# Mutating a minibinder against a DUF6950 protein

The target is a DUF6950 domain-containing protein from Alphaproteobacteria.

Target sequence: MRACIEKHRTQPFAWGRSDCAMFADCVKAMTGTDPLKGLRGYKTKGGALKKLKRAGYASVAALVEDKFEEIPVAMAGRGDLAYPADVADPLMSPAVIDGANAFSKGPDGFIVVPRSAMARAFRV

Starting minibinder sequence: MDKEEFVRIYVANLIKQREKGGNEPLSMQATPLFIYLPKQLGEKELSNEEKYDYLGSLSDEELRELVIRFYDYYSQ

Structure prediction before any mutation:
């Protein structure tokens, strides 16, 4: 999990290479199962969105809700997934919790947020 | 990650986001800050446009000070 986060921390953002799917790489490293299996291979934002919608998900959050059990955010631990209260971007990936922080990746690069600013959590 | 590194990364990303403008949906980074801003400013309600306008009015140092207060608020 930390090795996956550190890898994405040092890479520039690139759709299909080092992008919003960092959480999925971390989940695969922790569990052996890729939550985005069958949805990879996109090269652009539009391509990512098309694959998501063809799989029946309106958003990454909808995929996360389908594949992971939601838990009380206070019970979330290292490696669990989290979202803030408002999720307007259909391609917003969850953050991965690690200690007092949660980590994600978006078009502006590697993202850190306070774990305590998260409003929803999902057991990995 | 310690407070100084958190603040450095967070501020750098906010500066990048400010250059893009406010037409896109809120990012993972921006969403917690936008939830915090009414609390910091003593307002019950602010539109996303008002929040973007406020952030755009700040110098880089003022933005850094805001991020420090944001971090402290959530680190209790």
């Amino acid at each position: 999990m930390r090795a996956c986060i550190e890898k994405h921390r040092t890479q520039p953002f690139a759709w299909g290479r080092s992008d919003c799917a960092m959480f999925a790489d971390c989940v695969k490293a922790m569990t052996g199962t890729d939550p985005l299996k069958g949805l990879r291979g996109y090269k652009t934002k539009g391509g990512a969105l098309k694959k998501l919608k063809r799989a029946g998900y309106a958003s990454v959050a909808a995929l996360v809700e389908d594949k992971f059990e939601e838990i009380p955010v206070a019970m979330a631990g290292r490696g669990d997934l989290a979202y803030p209260a408002d999720v307007a971007d259909p391609l917003m990936s969850p953050a991965v919790i690690d200690g007092a922080n949660a980590f994600s990746k978006g078009p502006d690069g590697f993202i850190v947020v306070p774990r305590s600013a998260m409003a929803r959590a999902f057991r990995v | 990650m310690d407070k100084e590194e958190f603040v450095r990364i967070y501020v750098a990303n906010l500066i990048k986001q400010r250059e893009k403008g406010g037409n896109e949906p809120l990012s993972m980074q921006a969403t917690p800050l936008f939830i915090y801003l009414p609390k910091q400013l003593g307002e019950k309600e602010l539109s996303n446009e008002e929040k973007y306008d406020y952030l755009g009015s700040l110098s880089d140092e003022e933005l850094r000070e805001l991020v420090i207060r944001f971090y402290d608020y959530y680190s209790q």

All structures and outcomes are computed rather than measured, with each effect judged by comparing the scores of predicted interfaces.

## P to I at position 32

Predicted binding is stronger with P to I at position 32, and the mutation is kept. Isoleucine sits against the same target residues as proline: P84, V113 and A117. Its larger side chain may fill this nonpolar patch more fully, while binder Y10 gains contact with target V113.

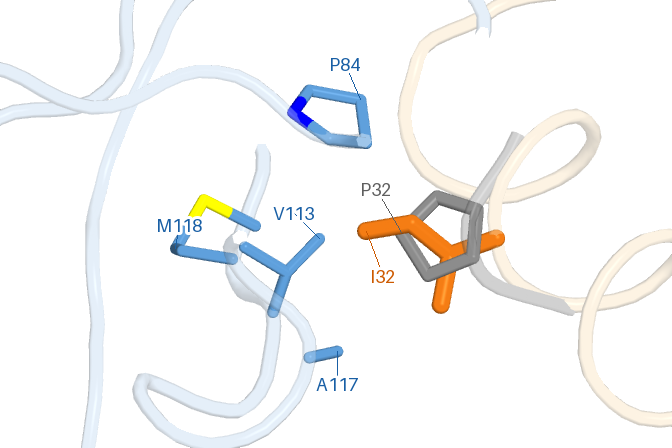
P to I at position 32, with the old side chain gray, the new one orange, and target P84, V113, A117 and M118 blue. Only one of the repeated predictions is pictured each time, with dashes for its possible hydrogen bonds; the description keeps to bonds found in a majority of the models.

## F to Y at positions 6 and 70

Changing F to Y at both positions 6 and 70 gives a poorer predicted binder, so both phenylalanines stay. In helix 1, Y6 still covers target V112 to P114 and adds N101. In helix 4, Y70 loses target P114, and binder Y74 loses its backbone hydrogen bond to target S116. Either added hydroxyl could be responsible.

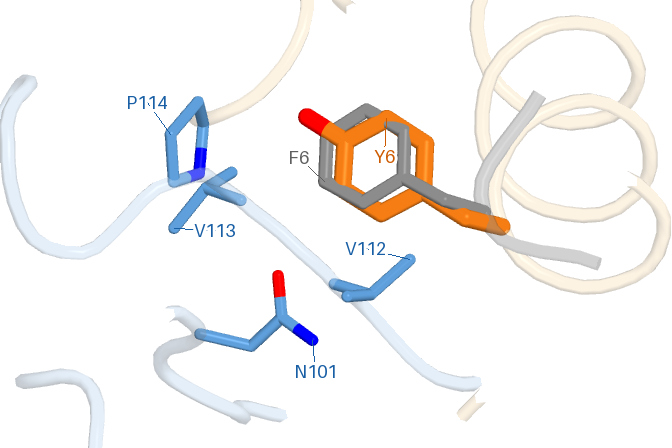
F to Y at position 6, beside target N101, V112, V113 and P114.

## I to A at position 32, I to E at position 35

With I to A at position 32 and I to E at position 35, predicted affinity increases, making this the best design so far. A32 gives up the isoleucine's packing and only grazes target M118. Further along helix 2, where I35 hardly reached the target, E35 lies against target P84 and A85 and hydrogen-bonds to the backbone of A85 and D86. A carboxylate suits exposed backbone amides, which plausibly explains the gain, although the two mutations are not separated.

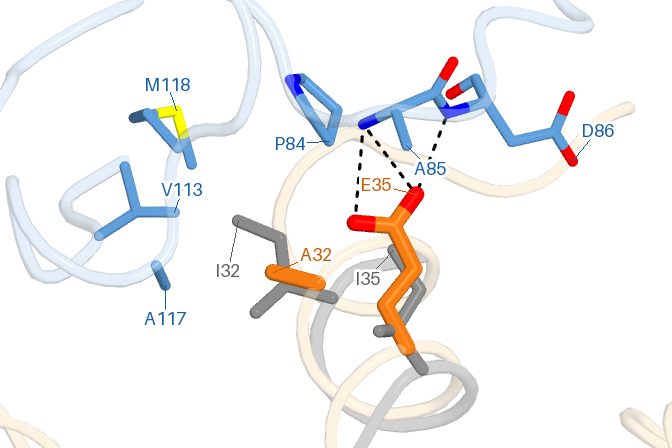
I to E at position 35 and I to A at position 32, with target P84, A85, D86 and M118.

## N to Q at position 48, F to Y at position 70

The pairing of N to Q at position 48 with F to Y at position 70 is predicted to be tolerated, but brings no clear gain and is not kept. Position 48, in helix 3, has no persistent target contact with either amide. This time Y70 stays against target P114, suggesting that either aromatic ring can serve.

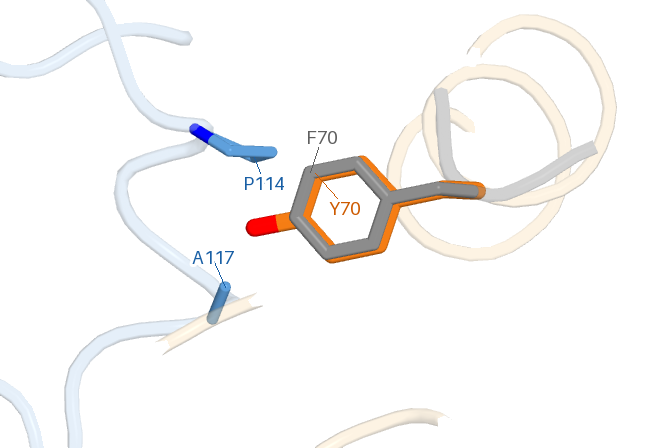
F to Y at position 70, near target P114 and A117.

## R to N at position 8, Y to T at position 10

Predicted binding is weaker after R to N at position 8 and Y to T at position 10, and both are dropped. Neither residue at position 8 engages the target steadily. Binder Y10 rests on target V112 and V113, whereas threonine only brushes V112, so it is probably too short to cover this hydrophobic strand.

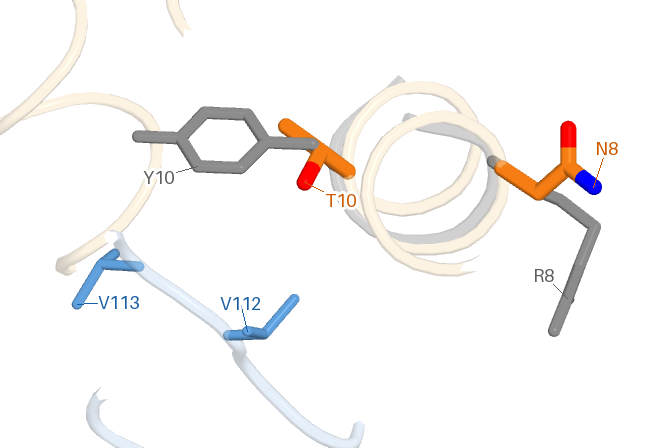
Y to T at position 10 and R to N at position 8, with target V112 and V113.

## D to T at position 2, S to N at position 47

Predicted affinity is essentially unchanged by D to T at position 2 with S to N at position 47, and neither is adopted. Both lie in binder loops without lasting target contacts before or after mutation.

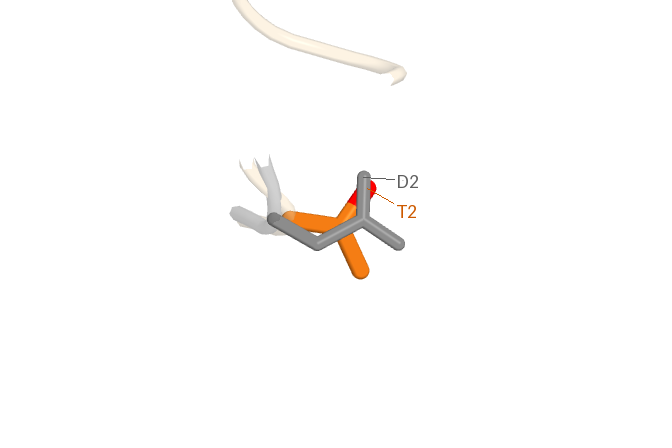
D to T at position 2, with no target residue close enough to draw.

## M to I at position 28, E to I at position 35

The variant with M to I at position 28 and E to I at position 35 is inferior by the score and is set aside. Flexible M28 reaches target P84, M92, P94, A95, I111 and V113, while the shorter, branched isoleucine loses P94, A95 and V113. Binder I35 cannot make the glutamate's hydrogen bonds to the target backbone. Both losses may contribute.

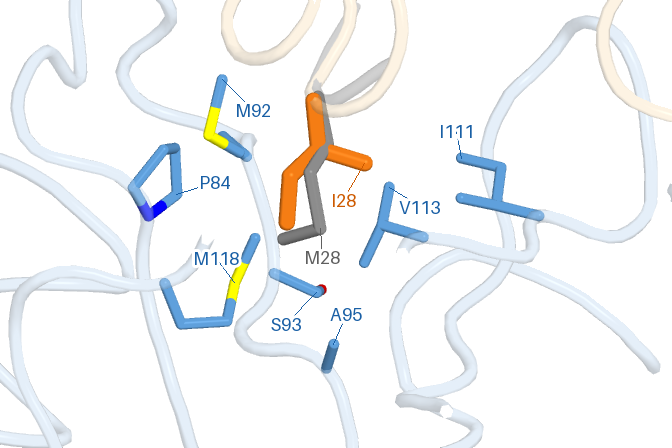
M to I at position 28, among target P84, M92, A95, I111 and V113.

## L to I at position 26, F to Q at position 70

Predicted affinity decreases sharply with L to I at position 26 and F to Q at position 70, so neither is retained. Loop position 26 is marginal to the interface either way. Q70 scarcely meets target P114, and binder Y74 loses its hydrogen bond to target S116, while binder K51 gains a salt bridge to target D86. Aromatic rings pack well against proline, making the missing ring the likelier cause.

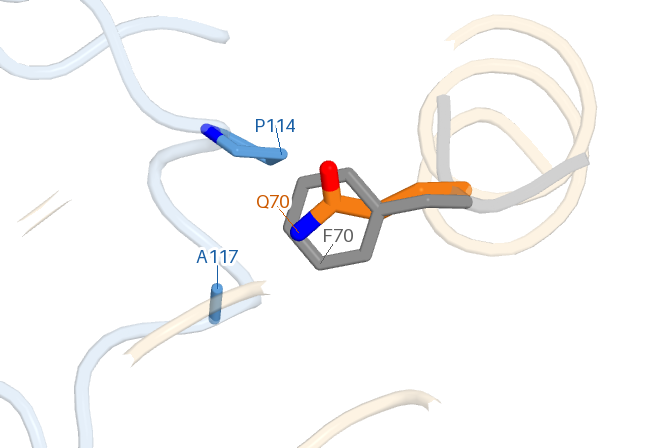
F to Q at position 70, beside target P114 and A117.

## Q to N at position 29, F to V at position 70

Together, Q to N at position 29 and F to V at position 70 are predicted to be damaging and are discarded. N29 still touches target I111 but, one methylene shorter, loses glutamine's hydrogen bond to the target V112 backbone. V70 no longer holds target P114. Reduced reach at either site could explain the result.

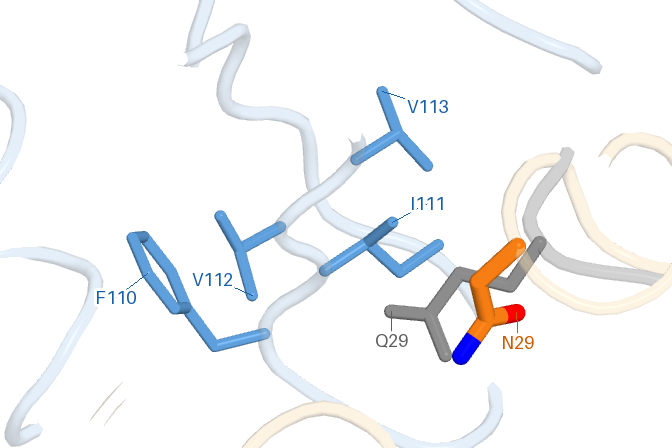
Q to N at position 29, alongside target F110 to V113.

## K to D at position 20, P to R at position 25

Combining K to D at position 20 with P to R at position 25 yields a poorer predicted binder, which is not kept. Binder K20 forms a salt bridge with target D108, and aspartate replaces it with neighboring negative charges. R25 lies against target D89 as proline did, without forming a salt bridge. Repulsion at position 20 is the simplest interpretation.

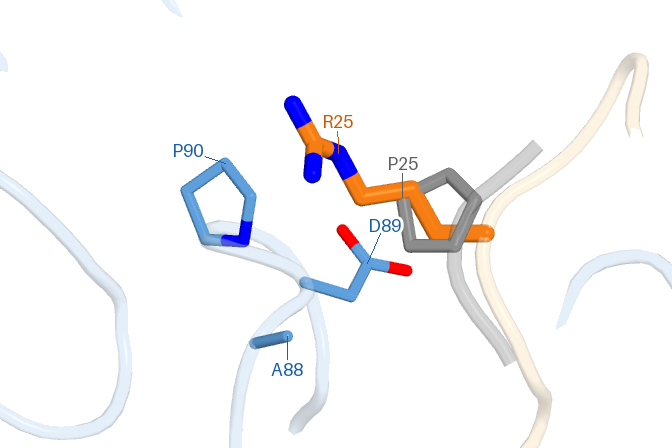
P to R at position 25, near target A88, D89 and P90.

## T to N at position 31

On its own, T to N at position 31 makes predicted binding much weaker, so threonine stays. T31, in helix 2, fits against target P84 and D86. Asparagine gains a hydrogen bond to the D86 backbone but loses P84. Binder E35 also loses its packing on target P84 and A85 and its bond to A85. Compact threonine, with its methyl group, appears to help seat this stretch of helix.

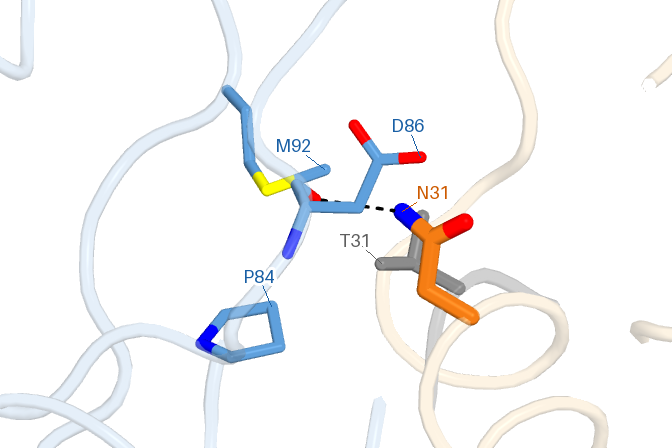
T to N at position 31, with target P84, D86 and M92.

## E to W at position 5, L to Y at position 26

With E to W at position 5 and L to Y at position 26, the variant is far inferior by the score and is dropped. W5 trades a salt bridge to target R9 for packing on target F103, F110 and V112, and binder M1 loses target V112. Y26 stays as peripheral as leucine. The added hydrophobic contact may not repay the lost charge pair, though tyrosine could also strain the loop.

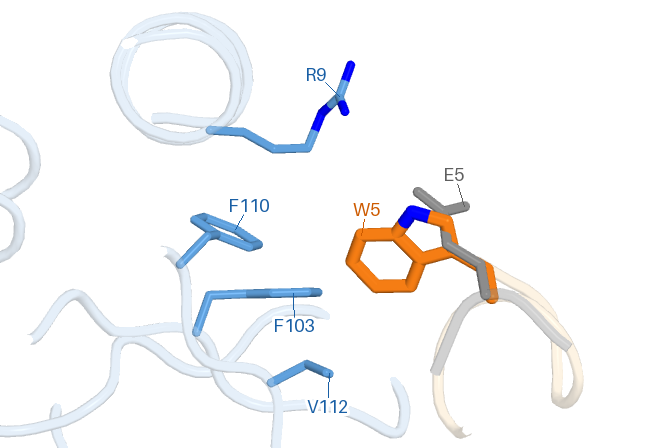
E to W at position 5, among target R9, F103, F110 and V112.

## S to N at position 47

Alone, S to N at position 47 is predicted to be neutral, and serine is retained. Neither side chain makes steady contact with the target, consistent with the earlier paired variant.

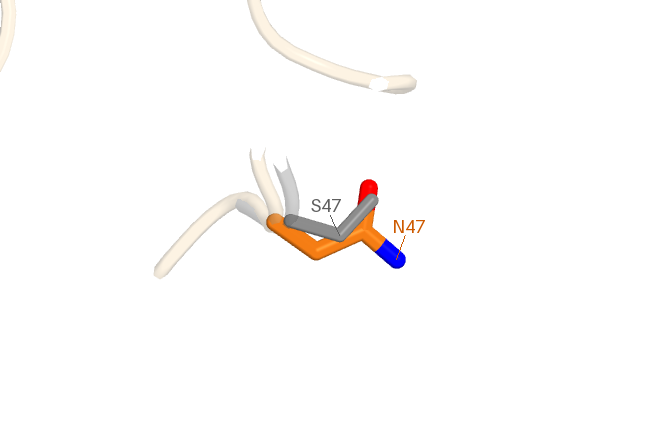
S to N at position 47, with no target residue near enough to show.

## P to V at position 25, L to V at position 26

Predicted affinity decreases greatly with P to V at position 25 and L to V at position 26, so the original loop stays. V25 keeps target D89 and adds W15, L91 and P107, while position 26, previously marginal, gains a backbone hydrogen bond to D89. However, binder M28 loses target M92, and binder E35 loses its packing on target P84 and A85. The altered loop may unseat helix 2, though the contacts do not fully explain so large a drop.

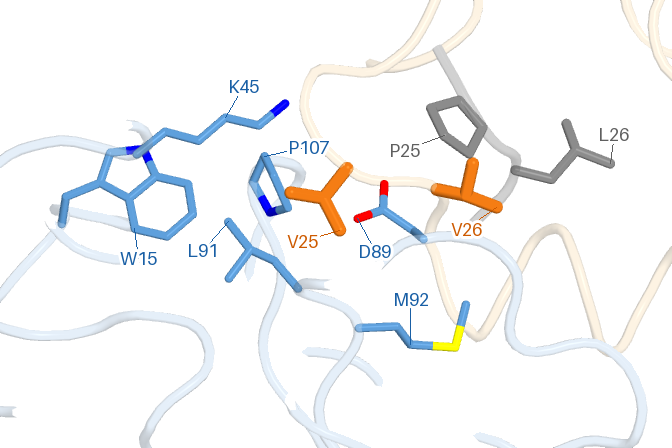
P to V at position 25 and L to V at position 26, with the old binder overlaid on the new pose, near target W15, D89, L91, M92 and P107.

## A to R at position 32, F to Y at position 70

Introducing A to R at position 32 and F to Y at position 70 is predicted to be severely damaging, and neither is kept. The binder cannot be placed reliably, so its new contacts are unknown. Because Y70 was tolerated earlier, suspicion falls on arginine, which puts bulk and charge beside a nonpolar target patch.

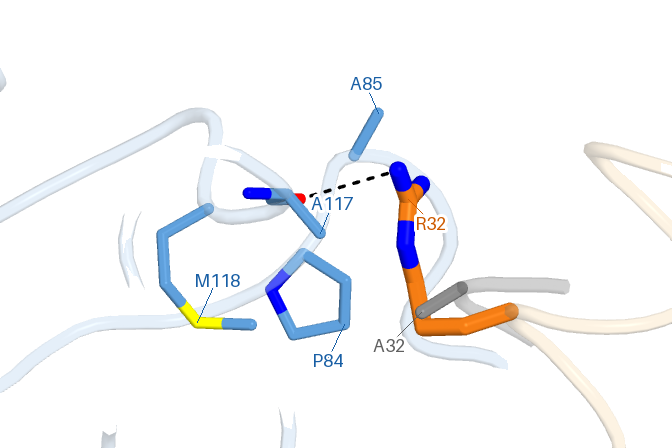
A to R at position 32, with target P84, A85, A117 and M118.

## P to A at position 38, Q to V at position 40

The variant with P to A at position 38 and Q to V at position 40 is a better predicted binder, and both mutations are kept. Neither position contacts the target steadily before or after, but binder P25 gains target A88 and binder F70 gains target A117. The effect seems indirect, perhaps because removing a proline regularizes helix 2, though valine may contribute too.

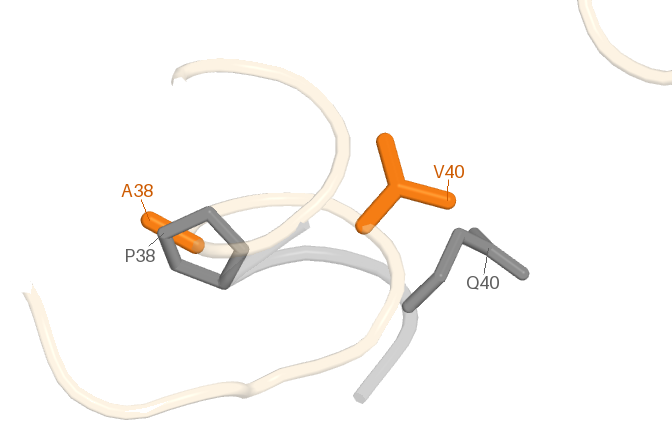
P to A at position 38 and Q to V at position 40, with no target residue close enough to draw.

## The final design

This last variant is the best overall, with a confidently modelled interface and much stronger predicted binding than the start. It carries P to A at position 32, I to E at position 35, P to A at position 38 and Q to V at position 40.

Final sequence: MDKEEFVRIYVANLIKQREKGGNEPLSMQATALFEYLAKVLGEKELSNEEKYDYLGSLSDEELRELVIRFYDYYSQ

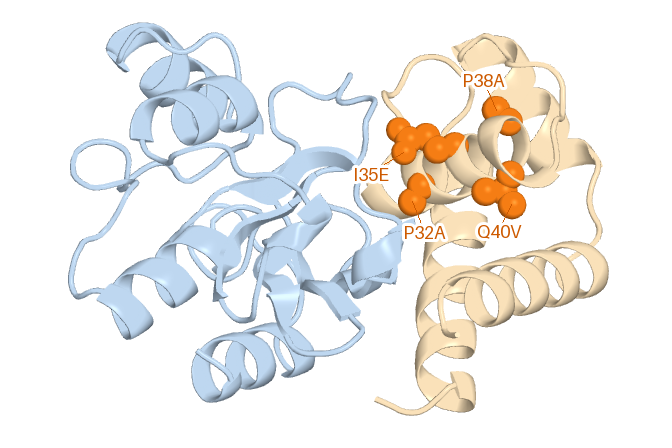
The whole final complex, with the target pale blue, the binder pale orange, and side chains that differ from the start as orange spheres.

## What this target wants from a binder

The predictions favor nonpolar coverage of target P84 and I111 to P114: a flexible methionine at binder position 28, a compact threonine at 31, and aromatic rings at 6, 10 and 70. Around these, they favor binder E35 and Q29 bonding to the target backbone, and binder E5 and K20 pairing with target R9 and D108, respectively. Apart from T31, these preferences are inferred from paired mutations.

The predictions also favor keeping binder P25 and L26, along with the A38 and V40 pair. They argue against a large charged residue at position 32, an acid facing target D108, and shorter side chains over the hydrophobic strand. New contacts that come at the expense of these anchors are expected to weaken binding.